# Pairing a minibinder with a DUF4251 domain

An exposed β-strand offers backbone hydrogen bonds to a partner, but that partner must also accommodate the side chains around it. On the DUF4251 domain-containing protein from *Bacteroides pyogenes*, these presented a 67-residue minibinder with acidic, basic and nonpolar groups close together. All structures and outcomes here were computed rather than measured, with each substitution judged by how a predictive model rated the interface.

Target sequence: MKAKRHLFIALFGFGIGIATLSGQNKKEKKELKKEAVTGVLESANYKINVDAALPMGGQYITLSTPYSLEVKNDSLFSYLPYYGRAYNIPYGGGKGLIFNALIENYRMDIHPKGNAAIRFSARSPEDYCNFNIKVFDNGSVTIDVTMQKRQAISFRGEIALDN

Starting binder: DDDDAEDNAPNVLSAWPYTLNDGTIFKIFRLKSPGFKWKVRYYKDGKKHIIYLKSEDDLDALLEELN

Predicted complex (target, then binder):
């Protein structure tokens, strides 16, 4: 008789504790994600998975190809499409923004809330490209690309975390 | 706190402060990296600013420009 009463009390206590731990785990996961995003950016080694393009004066184009922009130290690996003003016509033809180059003038600023702005330049075979990248603490990214010989284009995506 | 972890990160060879004429305090980092060999960190307008540089000449030019 005594053992059954103690078992009942123990089960009731475990239920309350589990709910409390679940709440702490969610908050802890959010904070770990913020920390992971900041750490990846400060390492100067990161990849952005791109899922949308916004041509100048156009609407969003959802991208089904796994386009990306990768920074490895002072090397840029750009695998991005280029569209002109028209929603569905690549401006300038050619390879779009698919190129590898050395990074120039790399600057980053980090807001106390965890948002970051990254700016750098790279020379493609066809143009001199300026990248303005905004990274939010949840890993969402916007990429603004300005060029000397082509109209500007923007992209949206998420920073890759090795999880 | 976070600055202490950054100052002692595994990729940092050395770090030292530098004070500009306007009182801004830079931290100058020598890095192990084969590409960006130098890093400068400073705080201004409530933001943390980080500049990566490939060479000592680029670092000297930056310091000359800012002073």
């Amino acid at each position: 008789m005594k053992a059954k009463r103690h078992l009942f009390i123990a089960l009731f206590g475990f239920g309350i504790g589990i709910a409390t731990l679940s709440g702490q785990n969610k908050k802890e996961k959010k904070e770990l994600k913020k920390e992971a995003v900041t750490g990846v950016l400060e390492s100067a080694n990161y990849k952005i998975n791109v899922d949308a393009a916004l041509p100048m004066g156009g609407q969003y184009i959802t991208l089904s190809t796994p386009y990306s922009l990768e920074v490895k130290n002072d090397s840029l690996f750009s695998y991005l499409p280029y569209y002109g003003r028209a929603y569905n016509i690549p401006y300038g033809g050619g390879k779009g923004l698919i190129f590898n180059a050395l990074i120039e003038n790399y600057r980053m600023d980090i807001h106390p809330k965890g948002n970051a702005a990254i700016r750098f330049s790279a020379r493609s075979p066809e143009d001199y490209c300026n990248f303005n990248i905004k990274v939010f603490d949840n890993g969402s990214v916007t990429i603004d690309v300005t060029m000397q010989k082509r109209q500007a284009i923007s992209f949206r995506g998420e920073i890759a975390l090795d999880n | 706190d976070d600055d202490d972890a950054e100052d002692n990160a595994p990729n940092v060879l050395s770090a030292w402060p530098y004070t500009l004429n306007d009182g801004t305090i830079f931290k100058i980092f020598r890095l192990k990296s084969p590409g960006f060999k130098w890093k400068v960190r400073y705080y201004k307008d409530g933001k943390k600013h980080i500049i990566y540089l490939k060479s000592e000449d680029d670092l000297d030019a930056l310091l000359e420009e800012l002073n």

The binder's fourth strand paired with the target through backbone hydrogen bonds from Lys48, Ile50 and Tyr52 to target Ile110, Met108 and Tyr106, respectively. Two binder loop residues, Phe36 and Lys54, met the target around Asp74 and Ile103. Each step was built on and compared with the best design so far, called the reference, and its substitutions were kept only if the prediction improved.

## The paired strand and its flanking loops

Step 1, I50E, gave a poorer predicted binder than the starting design. Binder Ile50 had rested against target Glu42 and Met108, whereas the variant could not be placed reliably on the target. Glutamate probably suited neither neighbor, bringing a like charge toward the first and a group that prefers water toward the second.

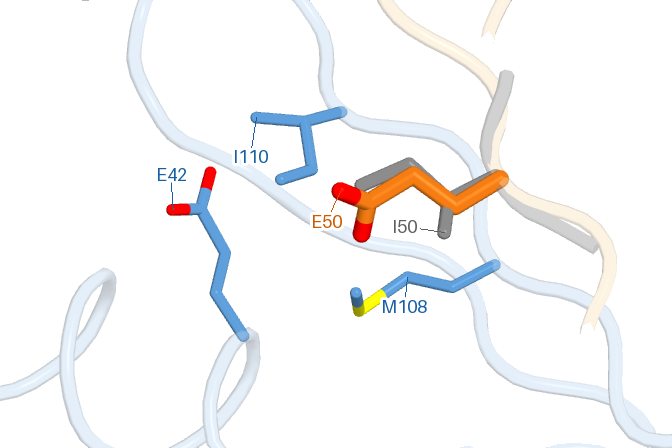
I50E near target Glu42, Met108 and Ile110, with the variant laid onto the earlier pose, the old side chain gray, the new one orange and target residues blue. These views use one predicted model apiece and draw its polar contacts as dashes; the discussion ignores those that don't recur across predictions.

With F36D, in step 2, the design was expected to be a weaker binder. The ring of binder Phe36 had lain against target Asn73, Asp74, Ile103 and Tyr106. No dependable arrangement emerged with aspartate, which plausibly covered too little of this patch and was repelled by target Asp74.

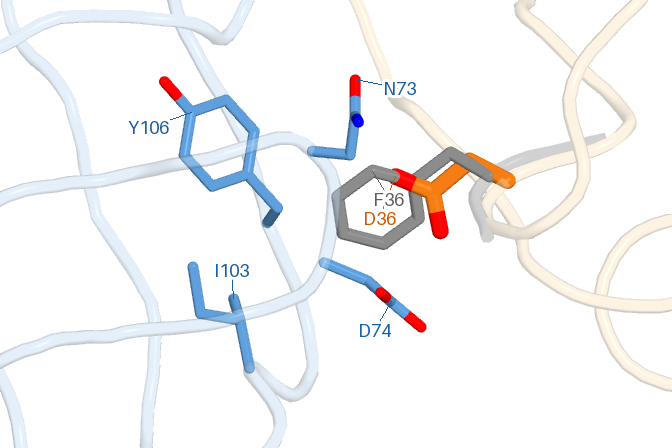
F36D overlaid on the earlier pose, beside target Asn73, Asp74, Ile103 and Tyr106.

Step 3 introduced K54H and produced a far better predicted binder. Binder Lys54 had formed a salt bridge with target Asp74 and a hydrogen bond to the backbone of Ile103. Histidine gave up the salt bridge but kept the hydrogen bond, still touched Asp74 and added contact with target Leu102. Elsewhere, binder Lys48 settled against target Glu42. A compact ring with polar nitrogens may have fitted this partly nonpolar surface better than a flexible, charged chain. The variant became the reference.

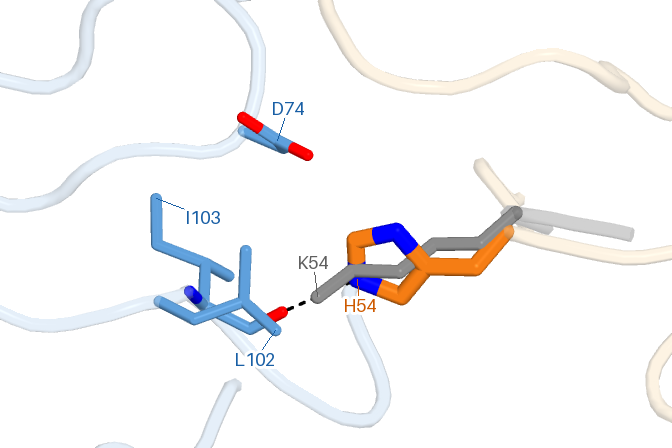
K54H with target Asp74, Leu102 and Ile103.

F36V, in step 4, was expected to make a much weaker binder than this new reference. The contacts of binder Phe36 gave way to an uncertain placement. Since valine is also nonpolar, hydrophobicity alone seemed insufficient: a short, branched side chain probably could not span the surface that the ring had covered.

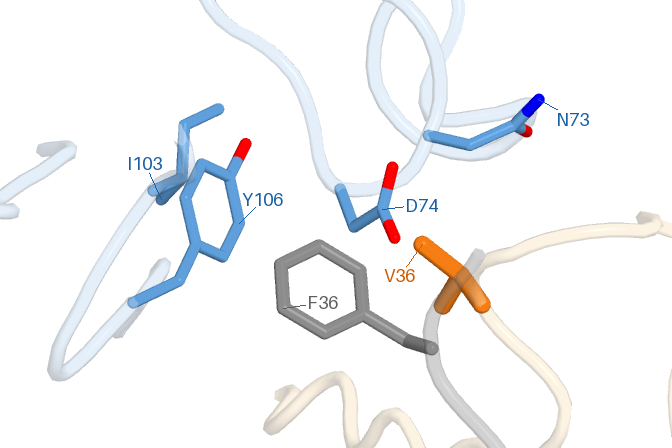
F36V among target Asn73, Asp74, Ile103 and Tyr106.

Step 5 combined D2L+F36T, and the result was a far poorer predicted binder. Binder Asp2, in the first helix, had made no lasting target contact, while Phe36 had sat directly in the interface. The variant had no trustworthy pose. Threonine, shaped like valine but more polar, was the likelier cause, although the two substitutions were not separated.

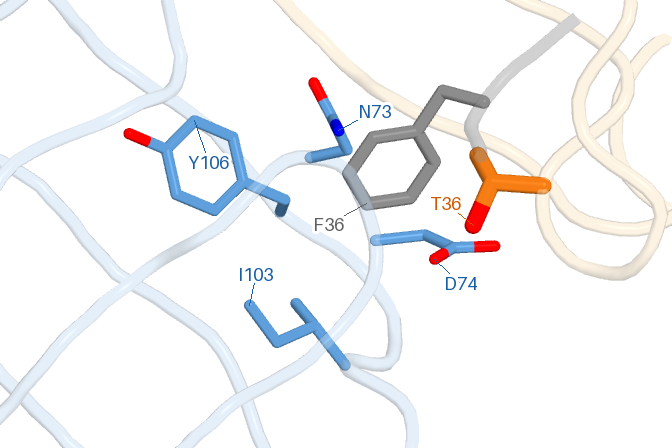
F36T beside target Asn73, Asp74, Ile103 and Tyr106.

## Around target Tyr106 and Arg107

In step 6, H49R+Y52H yielded a much poorer predicted binder. Binder Arg49 kept histidine's contact with target Asp109 and added a salt bridge, but also approached the like charge of target Arg119. Binder His52 preserved the backbone pairing and the packing against target Ala44 and Tyr106, yet lost tyrosine's hydrogen bond to the Glu42 backbone. Packing also lapsed between binder Lys47 and target Asp109, and between binder Lys48 and target Glu42. Whichever substitution was responsible, a new salt bridge did not guarantee a gain.

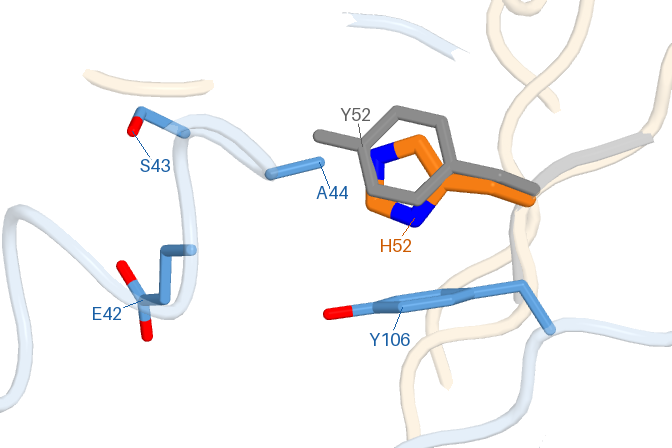
Y52H with target Glu42, Ser43, Ala44 and Tyr106.

The I51Y+E65W variant of step 7 was expected to be a far weaker binder. Both original residues had engaged target Arg107, binder Ile51 through packing and Glu65, from the second helix, through a salt bridge. The modelled complex was too uncertain to interpret. Two bulky rings may have crowded the arginine, and tryptophan could not offer it an opposite charge.

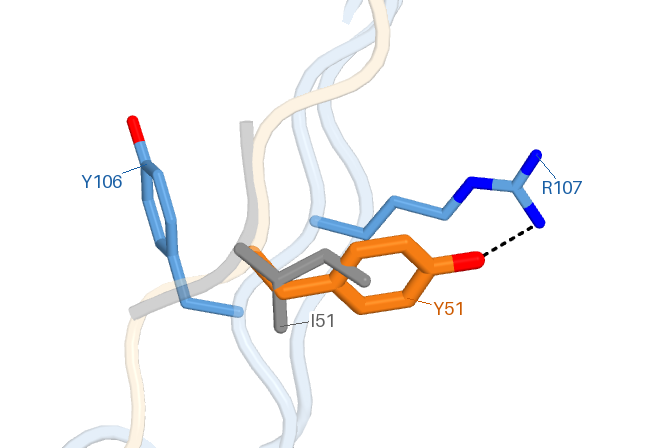
I51Y next to target Tyr106 and Arg107.

Step 8, F36R, gave a much poorer predicted binder. Arginine might in principle have paired with target Asp74, but no reliable pose replaced the one in which binder Phe36 covered that residue and its neighbors. Length and complementary charge were apparently no substitute for a nonpolar ring against target Ile103 and Tyr106.

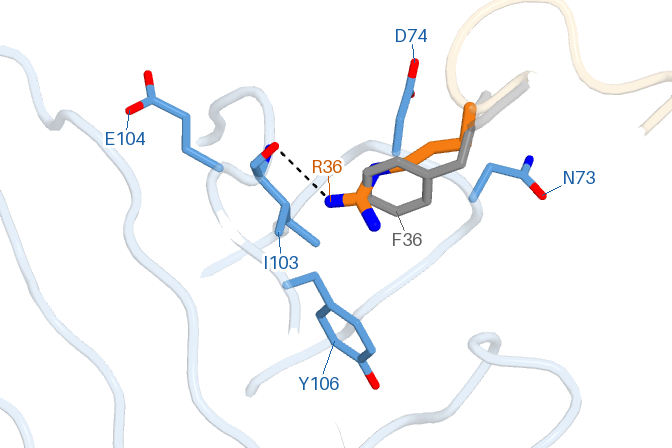
F36R amid target Asn73, Asp74, Ile103, Glu104 and Tyr106.

## Along the target strand toward His111

F26A+K47I made step 9 a better predicted binder. Binder position 26 had no persistent target contact before or after. Ile47 lay against target Asp109 and His111 as lysine had, without the salt bridge to Asp109. Meanwhile, binder His49 gained a hydrogen bond to that aspartate, and Lys48 lost its packing against target Glu42. Isoleucine favors β-strands and may have steadied this segment, though an indirect effect of Ala26 could not be excluded. Both substitutions entered the reference.

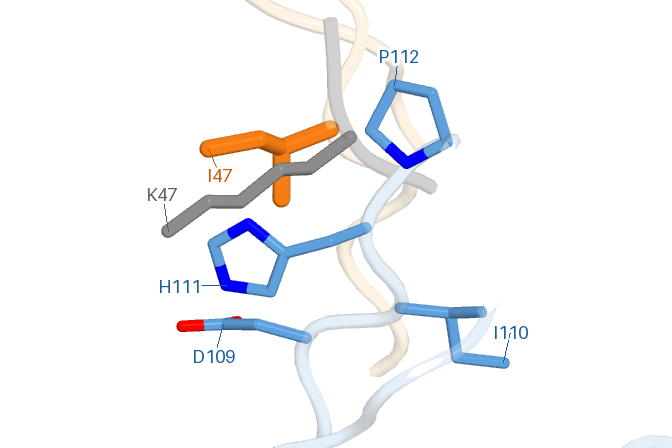
K47I with target Asp109, Ile110, His111 and Pro112.

Step 10 applied I47K+K48A, which was expected to give a much weaker binder. The restored binder Lys47 touched target His111 but not Asp109. Ala48 retained the backbone hydrogen bond to target Ile110, while losing lysine's packing against that residue and its salt bridge with target Glu42. Lysine offers both a hydrocarbon stem and a charged tip, and their removal at position 48 may have compounded the reversal at 47.

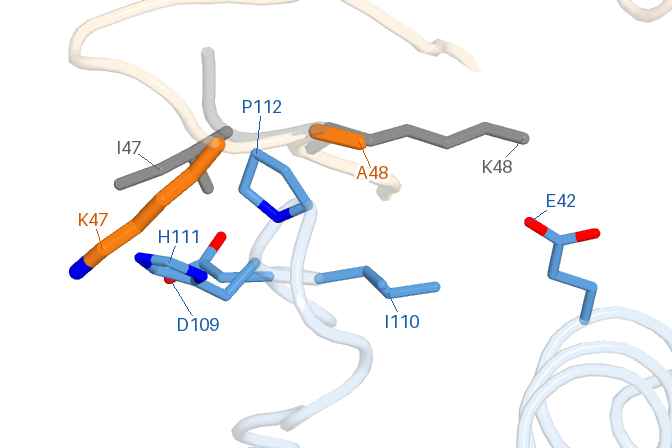
I47K+K48A near target Glu42, Asp109, Ile110, His111 and Pro112.

I50E+I51A, in step 11, resulted in a far poorer predicted binder. Binder Ile50 had contacted target Glu42 and Met108, and Ile51 had contacted Arg107; without them, the binder found no convincing position. Glutamate had already been unfavorable alone, and alanine presumably removed packing on the strand's other face, though its share was unknown.

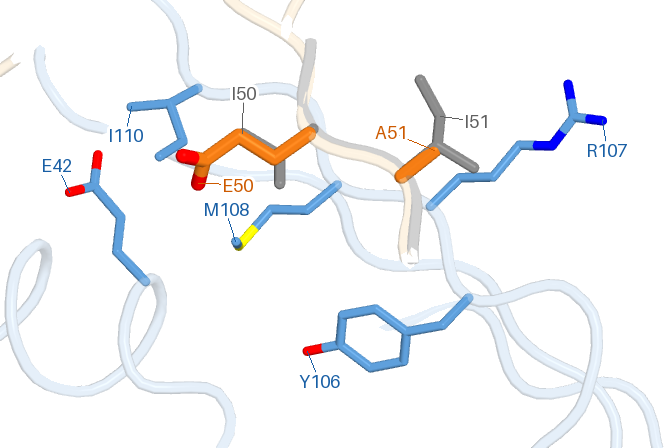
I50E+I51A superimposed on the earlier pose, with target Glu42, Tyr106, Arg107, Met108 and Ile110.

## The Asp74 loop of the target and the binder's second helix

After G35N+F36Y in step 12, the design was expected to be a far weaker binder. Binder Gly35 had only grazed target Asp74, whereas asparagine packed and hydrogen-bonded there. Tyr36, however, kept only Asp74 among phenylalanine's partners, and binder His54 lost contact with target Leu102. Either the added hydroxyl or the loss of glycine's backbone freedom could have shifted the loop off its patch.

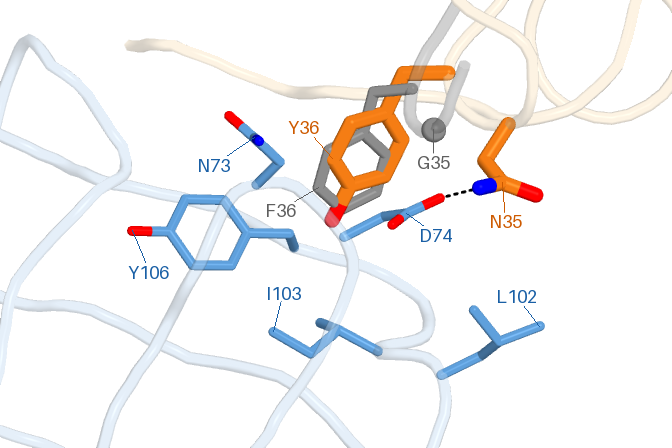
G35N+F36Y beside target Asn73, Asp74, Leu102, Ile103 and Tyr106.

Step 13, L62V, left the design about as good a predicted binder as before. Leucine and valine at this position in the binder's second helix both just brushed target Arg107, so shortening the side chain probably altered little at the interface. The reference kept Leu62.

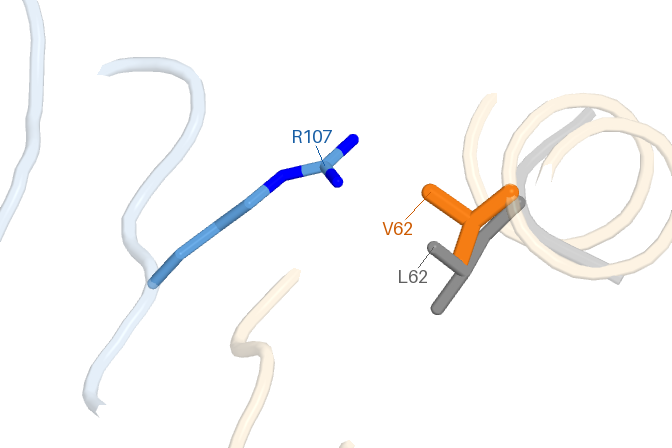
L62V near target Arg107.

## The ends of the binder strand and the adjoining loop

In step 14, I51W+Y52E was expected to produce a much weaker binder. Binder Ile51 had leaned on target Arg107, and Tyr52 on Ala44 and Tyr106, but the variant's placement was unresolved. Tryptophan may have been too bulky, while glutamate would have put a negative charge on a largely nonpolar surface near target Glu42.

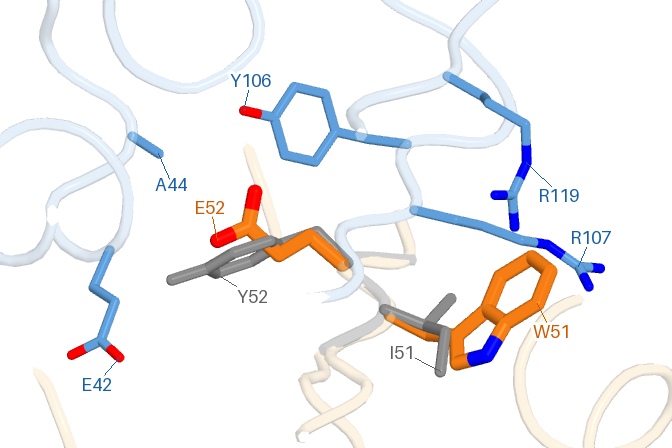
I51W+Y52E laid onto the earlier pose, with target Glu42, Ala44, Tyr106, Arg107 and Arg119.

Step 15 brought W38Y+Y52M and a better predicted binder. Neither residue at binder position 38 held a steady target contact. Met52 maintained backbone pairing and packing with target Tyr106, but gave up the Ala44 contact and the hydrogen bond to the Glu42 backbone. That bond, also lost in step 6, thus appeared dispensable. The contacts did not explain the gain, and neither substitution could be credited alone. Both were carried into the reference.

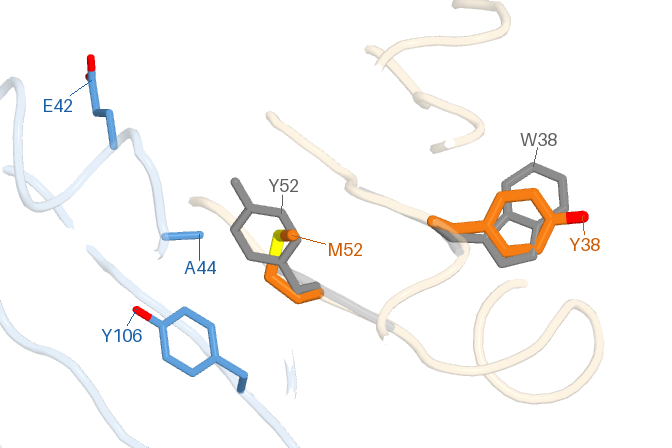
W38Y+Y52M with target Glu42, Ala44 and Tyr106.

With I47H+K48V, step 16 was expected to yield a weaker binder. Binder His47 kept isoleucine's partners, added target Pro112 and hydrogen-bonded to Asp109, while binder His49 lost its own bond to that aspartate. Val48 preserved backbone pairing with target Ile110, but neither the packing there nor the salt bridge to Glu42. As in step 10, losing Lys48 may have been costly, even though binder Ile50 regained contact with target Glu42.

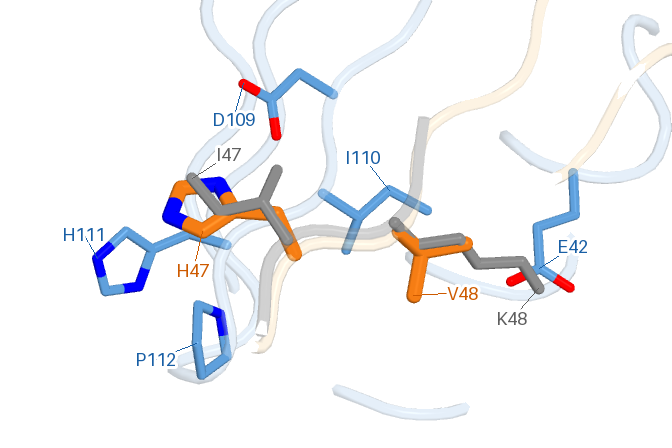
I47H+K48V alongside target Glu42, Asp109, Ile110, His111 and Pro112.

H54T, in step 17, gave a poorer predicted binder. Binder His54 had touched target Asp74 and Leu102 and hydrogen-bonded to the Ile103 backbone. Threonine made no consistent target contact, probably because it was too short. A new hydrogen bond from the backbone of binder Gly35 to target Asp74 apparently did not compensate, and histidine stayed.

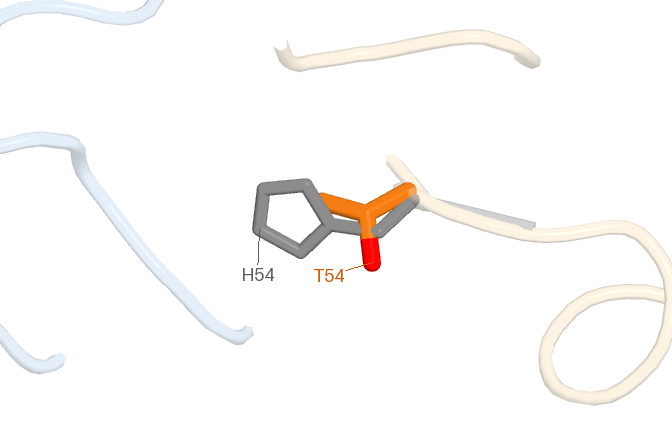
H54T with the old binder laid onto the new pose and no target residue close enough to draw.

## The interface as a whole

The best design was the variant from step 15. It carried F26A+W38Y+K47I+Y52M+K54H, had a confidently modelled interface and was expected to be a far stronger binder than the start.

Final sequence: DDDDAEDNAPNVLSAWPYTLNDGTIAKIFRLKSPGFKYKVRYYKDGIKHIIMLHSEDDLDALLEELN

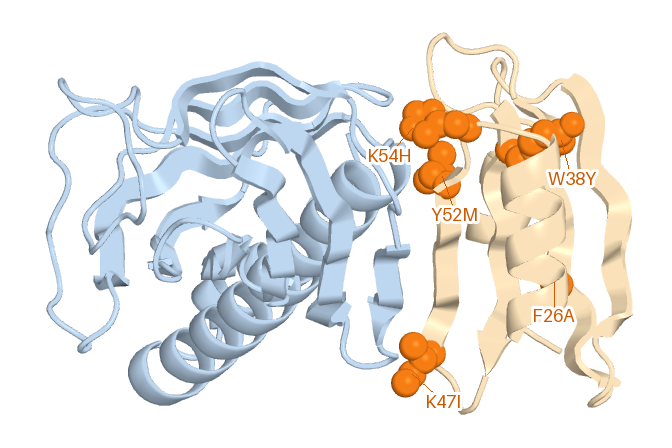
The final complex, with the target pale blue, the binder pale orange and side chains that differ from the start as orange spheres.

The predictions favored a binder strand paired with target Tyr106, Met108 and Ile110 and carrying moderately sized nonpolar side chains: Ile47 against target Asp109 and His111, Ile50 against Met108, Ile51 against Arg107 and Met52 against Tyr106. Around these, binder Lys48 and Glu65 supplied opposite charges for target Glu42 and Arg107, and binder His49 hydrogen-bonded to Asp109. Of these positions, only 50 was varied alone, so the other preferences were less certain.

In the binder loops, the predictions favored two rings: nonpolar phenylalanine at 36, over target Ile103 and Tyr106, and histidine at 54, where it could both pack and hydrogen-bond. They disfavored small or charged residues at 36, threonine at 54 and glutamate at 50, along with combinations that shortened Lys48 or placed a large aromatic at 51. Overall, they favored preserving packing along the strand and loops over adding a salt bridge or hydrogen bond at its expense.